# Side-chain edits in a minibinder against SirA

The target was SirA, the sporulation inhibitor of replication protein from Virgibacillus, and the starting design was a 71-residue helical minibinder.

Target sequence, possibly a single domain of the protein: MYTYSVYWINEEVAKHYFHKSDILYRFLRDYQNNPDRIDLITQFEYITNSFSEKKLVTHFKKQYREQKVLIKINSPRIEIYKDTTSISLHISEKQLEFRCKTLQDAEEILFPILRKFQPILFITGINIDNYGWISPVIISSNYQEKQVLYSHL

Starting binder sequence: GMTFQELLRSARASDNVYFLADLHKQLKNHPERFGYTDEEIRKSKKAIRNALIRIIDYYHDPEVIARRAAQ

Modelled complex:
């Protein structure tokens, strides 16, 4: 079982780090490993947006009901079950945390739903050295500018 | 109090995360204390966010770290 954090990155910050995800990851690791560093906490608060638990739960209920996927909601925890696959999700104001056996499981039953909710999400492994953007496309104001962010999720 | 132009200059020149963060917190929670227009508040917050990004890059961008070590 692997544990991952999901961060909702401010749009302008995400544009800055779109092709520099290694820098963002290094910062987030530093933040995660130094919980008493007020300077890191401060920077983290200004580069991230807050999740609304109510909006997320409403979104999950709607999307998974339509897909006939069983969910068990015990706020702030959500358990998602499909076939032999299960994912445990924990909702906090500044991050989501999920546990899965493989990222392929998360891609099948979690990530499509998260992308519909918010495409600017950055995912970091907690007990595995893996990271990336959830969406393969960026938000761009330029008509011809296309960027494919390959998150090896 | 600090004028809008003085705030912009201070934010752009500062390497002090605590100063920048406190200023952003005041702009967010008590914007009325600044006497700025809504647009000036928005620009001030953006300038501070850019400064905080610059500080993140200073410590976490390998190219920046390498240049600093070479000096």
């Amino acid at each position: 079982m692997y544990t991952y954090s999901v961060y909702w990155i401010n749009e302008e910050v995400a544009k800055h780090y779109f092709h520099k995800s290694d820098i963002l990851y290094r910062f987030l690791r530093d933040y995660q490993n130094n919980p008493d560093r007020i300077d890191l906490i401060t920077q983290f608060e200004y580069i991230t947006n807050s999740f609304s638990e109510k909006k997320l739960v409403t979104h999950f209920k709607k999307q998974y009901r339509e897909q006939k996927v069983l969910i068990k909601i015990n706020s702030p925890r959500i358990e998602i079950y499909k076939d032999t696959t299960s994912i445990s999700l924990h909702i906090s104001e500044k991050q989501l945390e999920f546990r899965c056996k493989t990222l392929q499981d998360a891609e099948e039953i979690l990530f499509p739903i998260l992308r519909k909710f918010q495409p600017i999400l950055f995912i970091t492994g907690i007990n595995i050295d893996n990271y990336g953007w959830i969406s393969p496309v960026i938000i761009s104001s330029n008509y011809q500018e296309k960027q494919v962010l390959y998150s090896h999720l | 109090g600090m004028t809008f132009q003085e705030l912009l200059r201070s934010a752009r020149a500062s390497d002090n995360v605590y100063f920048l963060a406190d200023l952003h917190k005041q702009l967010k929670n008590h914007p009325e204390r600044f006497g700025y227009t809504d647009e000036e508040i928005r620009k001030s917050k953006k300038a501070i966010r850019n400064a905080l990004i610059r500080i993140i890059d200073y410590y976490h961008d390998p190219e920046v770290i390498a240049r600093r070590a070479a000096q």

The site lay on target helices and combined aromatic residues (H16, Y17, F27, Y46), aliphatic ones (V13, I23, I38, I47) and polar or charged ones (E12, D22, R26, D30, D39, T42, Q43). All structures and binding outcomes here were computed, and none was checked by experiment.

## D57S

Binder D57, in helix 3, hydrogen-bonded to target H16 and Y17 and rested against the latter. Following D57S, the complex was predicted to be less stable than the starting one. Serine kept the bond to target Y17 but lost the packing and the bond to H16, probably for lack of reach. The aspartate stayed.

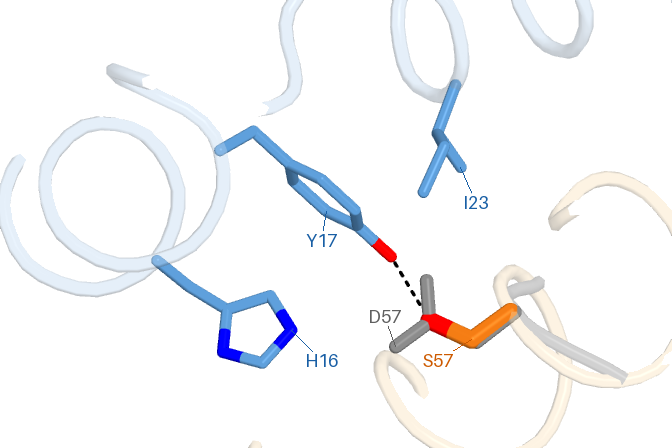
D57S beside target H16, Y17 and I23, with the old side chain gray, the new one orange and target residues blue. Each close-up shows one of several predicted models, with close polar atoms joined by dashes; the text goes by what most predictions agree on, which may be fewer bonds.

## P62V

Binder P62, in helix 4, grazed target D22, I23 and R26. P62V greatly reduced predicted affinity and was dropped. Valine made no lasting target contact. The loss of such light contacts hardly explained the result, so a branched, hydrophobic side chain may have disturbed the start of this helix.

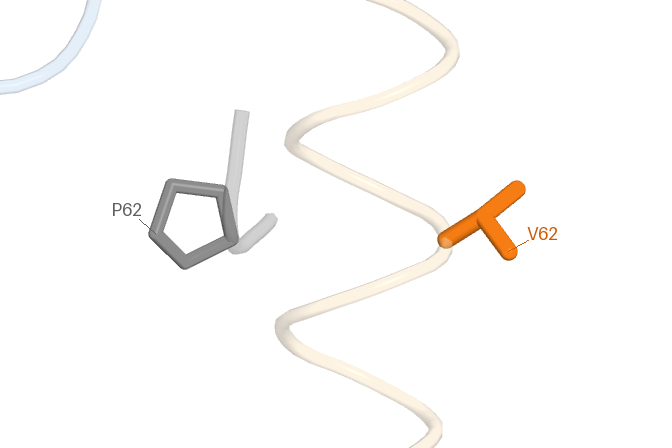
P62V, with the old binder laid onto the new pose and no target residue near enough to draw.

## R49V

In helix 3, binder R49 lay against target N10 and V13. The R49V mutant was modelled to bind about as tightly as the starting design and was not kept. Valine only brushed target N10, E12 and V13, but binder I53 and I56 gained contacts with target Y17, which may have compensated.

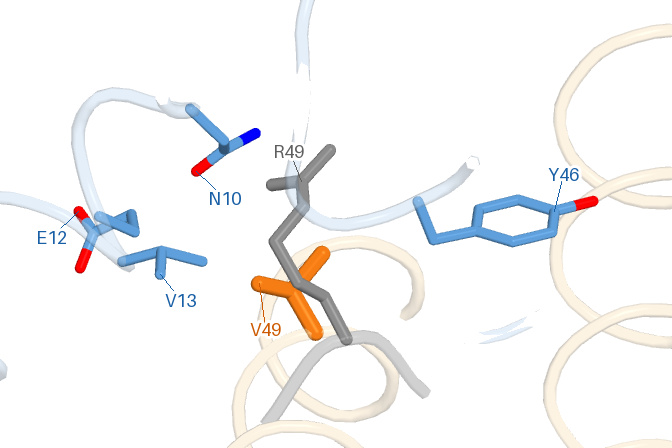
R49V with target N10, E12, V13 and Y46.

## R49F+D57A

This mutant replaced both binder R49, which touched target N10 and V13, and binder D57, which bonded to target H16 and Y17. Carrying R49F+D57A, the binder was impaired in predicted binding, and neither edit stayed. Phenylalanine packed against target N10, while alanine bonded to target Y17 through backbone only. Losing the aspartate plausibly hurt, as in D57S, but the two effects were not separated.

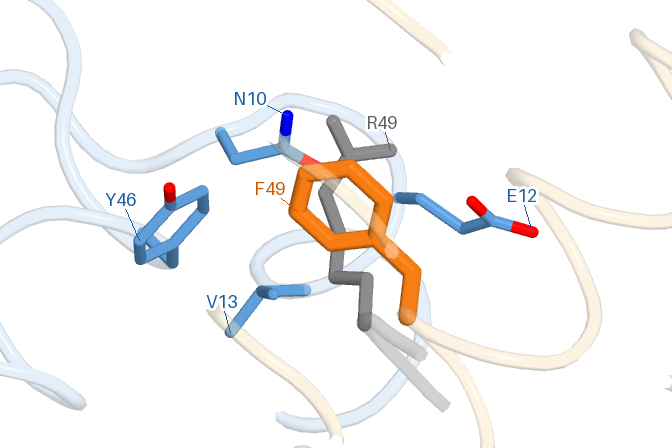
R49F with target N10, E12, V13 and Y46.

## V17P

Binder V17, in helix 2, sat against target D39, T42 and Q43. Upon V17P, the complex was expected to form about as readily, and valine was retained. Proline touched only target Q43, and binder I53 lost its packing on target Y17. The contacts did not explain why this cost so little.

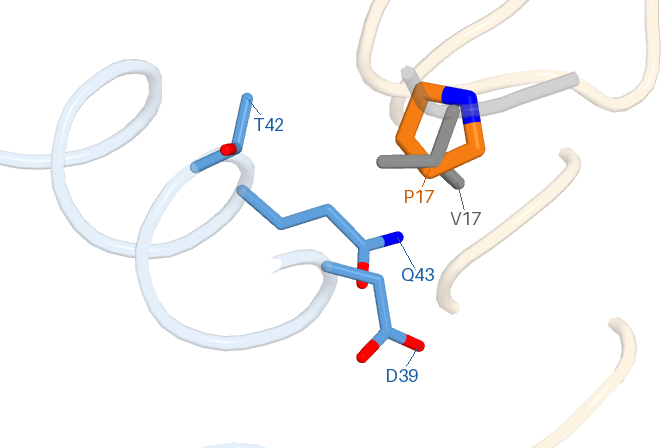
V17P facing target D39, T42 and Q43.

## I53M

From helix 3, binder I53 packed against target V13, H16 and Y17. Following I53M, the modelled complex was about equally stable, so the edit was not taken up. Methionine covered the same residues and added a backbone hydrogen bond to target Y17. One aliphatic side chain apparently served as well as the other.

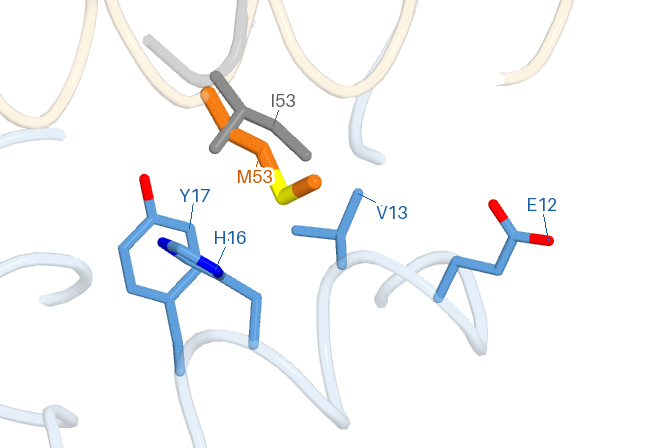
I53M among target E12, V13, H16 and Y17.

## I55F

Binder I55, also in helix 3, made only glancing contact with target Q43. I55F was computed to be an affinity-reducing change and was set aside. Phenylalanine engaged target Q43 no better, although binder I56 gained packing on target Y17. The contacts offered no clear cause; the ring may have crowded the binder's own fold.

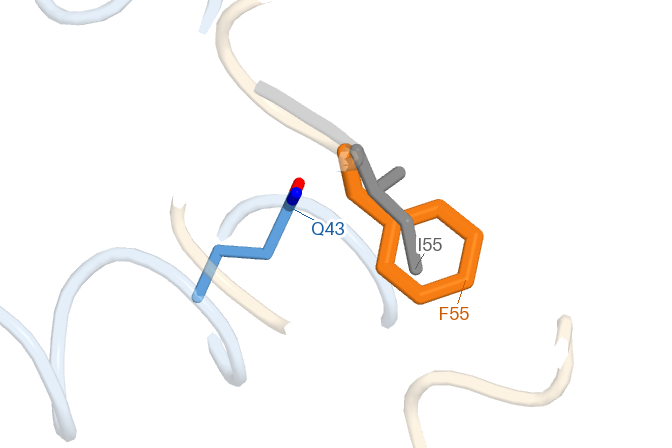
I55F near target Q43.

## V17N

Binder V17 offered a nonpolar surface to target D39, T42 and Q43. With V17N, the design was predicted to bind more loosely than the start, which remained the best design so far. Asparagine hydrogen-bonded to target Q43 but left D39 and T42, while binder I53 and I56 lost packing on target Y17 and I47, respectively. The new bond may not have repaid the cost of stripping water from an amide.

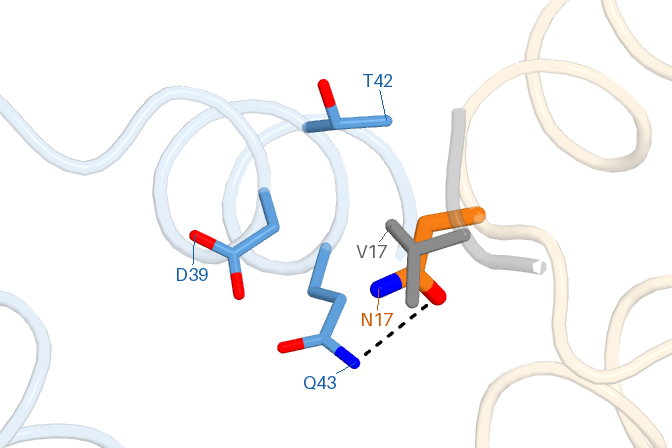
V17N facing target D39, T42 and Q43.

## I53F

Binder I53, which lay on target V13, H16 and Y17, became aromatic. Carrying I53F, the binder was improved in predicted binding and became the best design so far. Phenylalanine touched the same residues, and its broad ring probably fitted this partly aromatic patch better. The gain came although binder R49 lost its packing on target V13, binder I56 its packing on target I47, and binder D57 its bond to target H16.

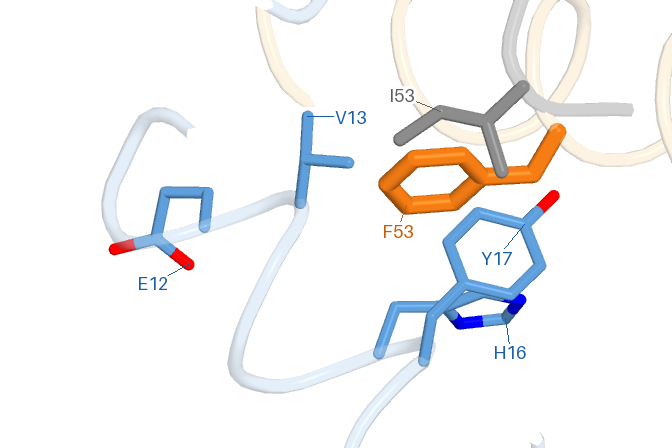
I53F among target E12, V13, H16 and Y17.

## F53I+H60M

Binder F53, on target V13, H16 and Y17, reverted to isoleucine. Further along helix 3, binder H60, which packed against target R26 and F27 and hydrogen-bonded to D30, became methionine. Upon F53I+H60M, the complex was predicted to form far less readily, and both edits were discarded.

Isoleucine reached only target V13 and H16. Methionine lay against target R26, F27 and D30 and made a backbone bond to R26, but the bond to D30 was gone. Losing both the phenyl ring and that polar pairing probably mattered, though H60M was not tested alone.

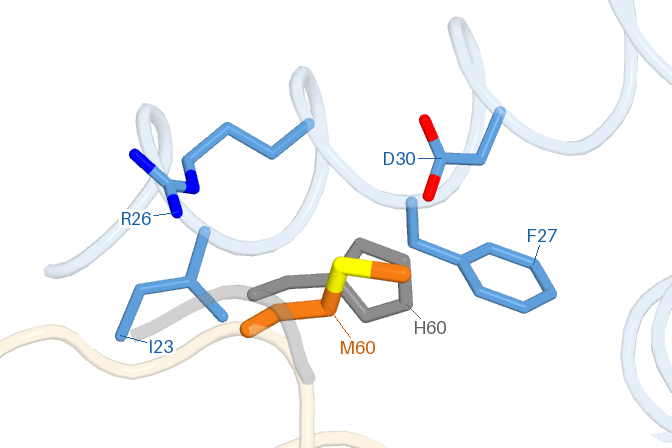
H60M with target I23, R26, F27 and D30.

## R49D+L52M

In the I53F design, binder R49 leaned on target E12 and Y46, and binder L52, one helical turn away, also touched target Y46. Following R49D+L52M, the predicted complex was more stable, and both edits joined I53F in the best design so far.

Aspartate hydrogen-bonded to target Y46 through side-chain and backbone contacts, methionine spanned target Q43 and Y46, and binder I48 also settled against that tyrosine. Binder V17 shifted from target T42 to D39. Fuller engagement of target Y46 seemed to outweigh placing a negative charge near target E12, but neither edit could be credited alone.

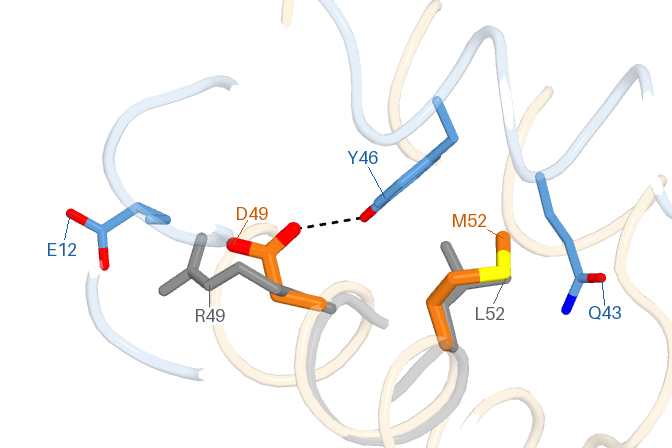
R49D+L52M with target E12, Q43 and Y46.

## F53Y

This edit added a hydroxyl to binder F53, the ring on target V13, H16 and Y17. F53Y was roughly neutral for predicted affinity and was not carried forward. Tyrosine kept the same partners, and binder D49 no longer sat close to target E12. The ring seemed to be what counted, with the hydroxyl adding little.

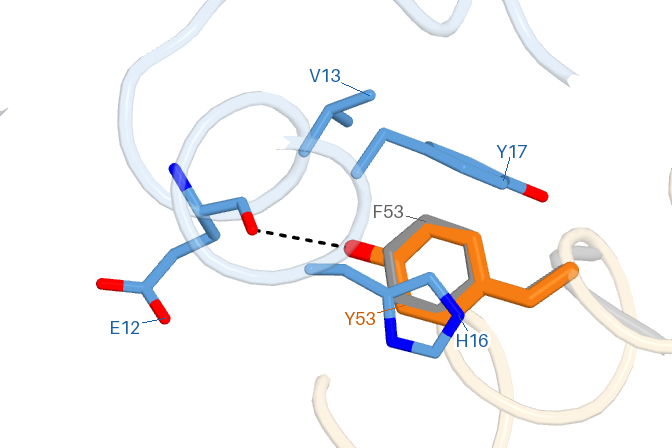
F53Y among target E12, V13, H16 and Y17.

## F53N

Here a small amide replaced binder F53 over target V13, H16 and Y17. The F53N mutant was predicted to be a far looser binder than the best design so far, and phenylalanine stayed. The mutant could not be placed reliably on the target, so its contacts were unknown. Asparagine presumably lacked the nonpolar surface shared by the other residues tried here.

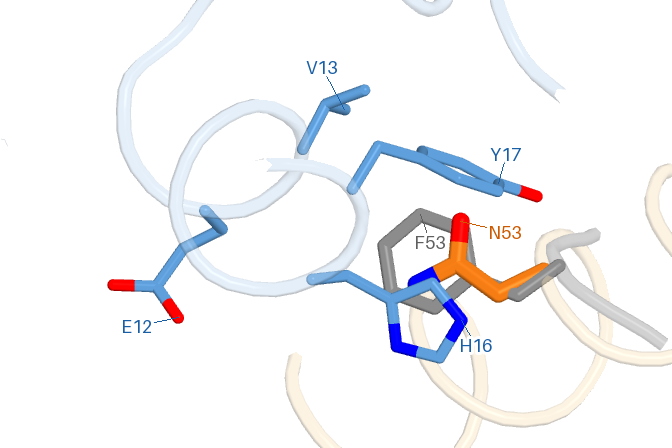
F53N laid onto the earlier design's pose, with target E12, V13, H16 and Y17.

## D61V+P62I

Binder D61, in the loop after helix 3, rested on target I23, and binder P62 now packed against target R26. Carrying D61V+P62I, the binder was severely impaired in modelled binding, and the pair was rejected. Neither new residue held on to the target, although binder D57 gained a hydrogen bond to target H16 and a salt bridge to K20. The result echoed P62V, suggesting that branched hydrophobic residues suited this turn poorly, but each edit's share was unknown.

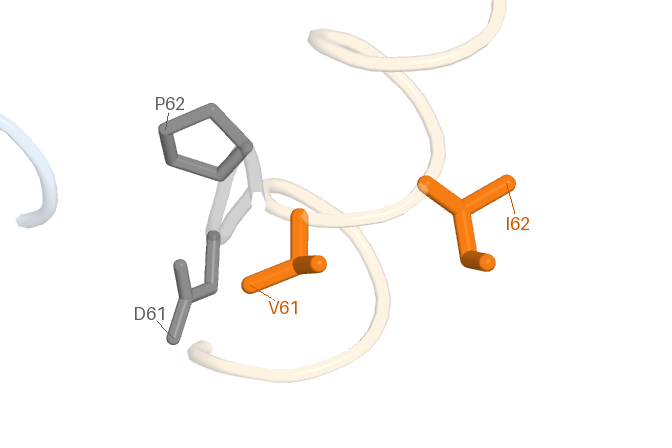
D61V+P62I, with the old binder laid onto the new pose and no target residue near enough to draw.

## P62S

Binder P62, against target R26, was exchanged for a small polar residue. Upon P62S, the complex was expected to form about as readily, and proline remained. Serine only skimmed target R26, while binder H60 gained a backbone bond to it. Proline itself thus seemed dispensable. Serine and proline are both common at helix starts, which may explain the contrast with valine and isoleucine.

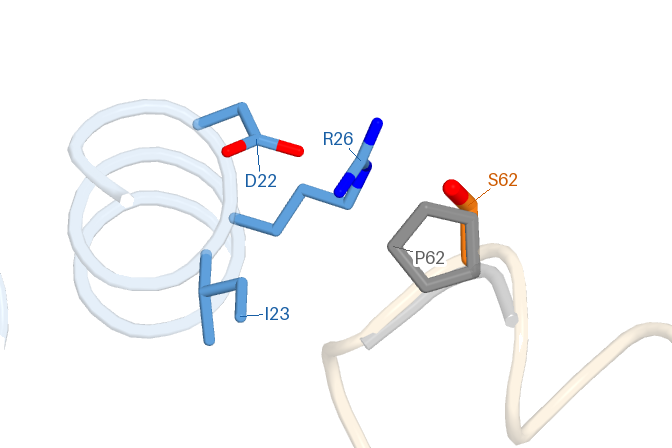
P62S near target D22, I23 and R26.

## L20K

Binder L20, in helix 2, scarcely reached target Y46. Following L20K, the computed complex was far less stable, and leucine was kept. Lysine found no consistent target partner, and binder Y18 lost both its packing on target I38 and its bond to the backbone of target D39. The leucine may have supported helix 2 from within the binder, a role ill suited to a charged residue.

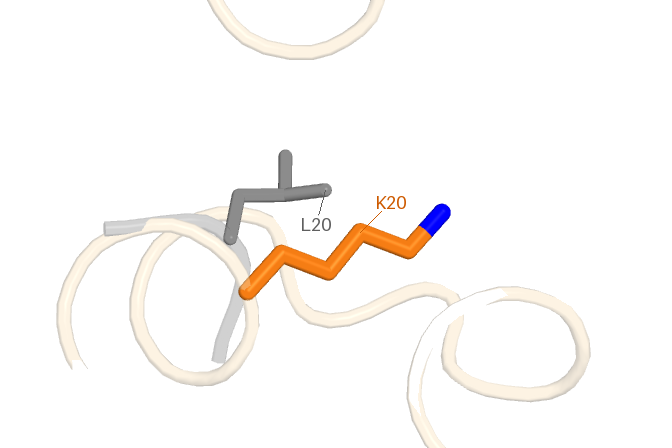
L20K, with no target residue near enough to draw.

## D57V+D61W

Binder D57 hydrogen-bonded to target Y17, and binder D61 lay on target I23. Replacing them in D57V+D61W sharply reduced predicted affinity, and neither edit was adopted. No dependable binding arrangement emerged from which to read contacts. Other mutants lacking either aspartate had also fared poorly, so both edits may have contributed.

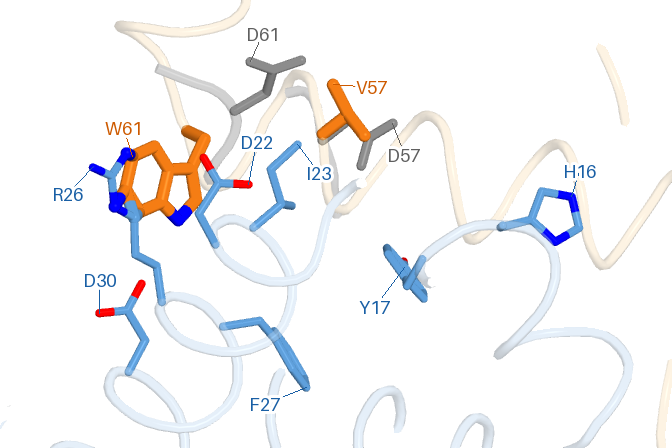
D57V+D61W with target H16, Y17, D22, I23, R26, F27 and D30.

## I53F+R49D+L52M and what SirA wants from a binder

The best design overall carried I53F+R49D+L52M. It ranked far above the start in predicted binding, and its interface was modelled with confidence.

Its sequence: GMTFQELLRSARASDNVYFLADLHKQLKNHPERFGYTDEEIRKSKKAIDNAMFRIIDYYHDPEVIARRAAQ

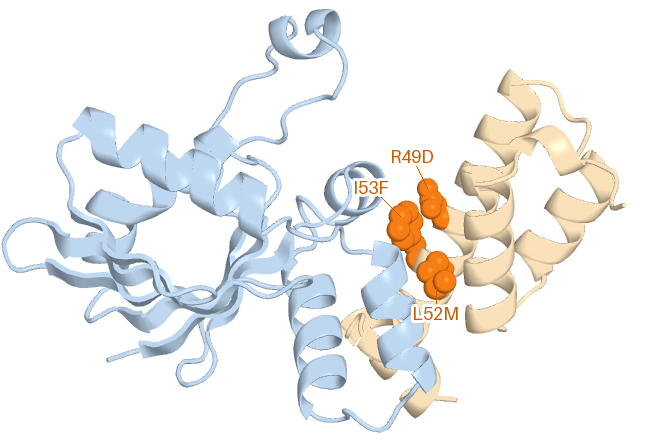
The whole final complex, with the target pale blue, the binder pale orange and the side chains that differ from the start as orange spheres.

The predictions favored an interface carried mainly by binder helix 3. Position 53 did best with an aromatic ring, phenylalanine or tyrosine, over target V13, H16 and Y17. Binder D49 and M52, favored as a pair, gathered around target Y46 with binder I48 and H24. Polar partners appeared worth keeping at binder D57, for target Y17, and binder H60, for target D30. Binder K46 formed a salt bridge with target E12 and binder I56 touched target F27, though neither was varied.

On one flank, the predictions favored a compact nonpolar residue at binder position 17, near target Q43, and leucine over lysine at position 20, while binder Y18 covered target I38, D39 and T42. On the other, they favored keeping binder D61, followed by proline or serine.

They argued against asparagine at binder positions 17 and 53, phenylalanine at 55, a positive charge at 20, removal of the aspartate at 57, and branched or bulky hydrophobic residues around 61 and 62. Light contact did not make a position safe to edit: L20K and P62V were among the largest predicted losses.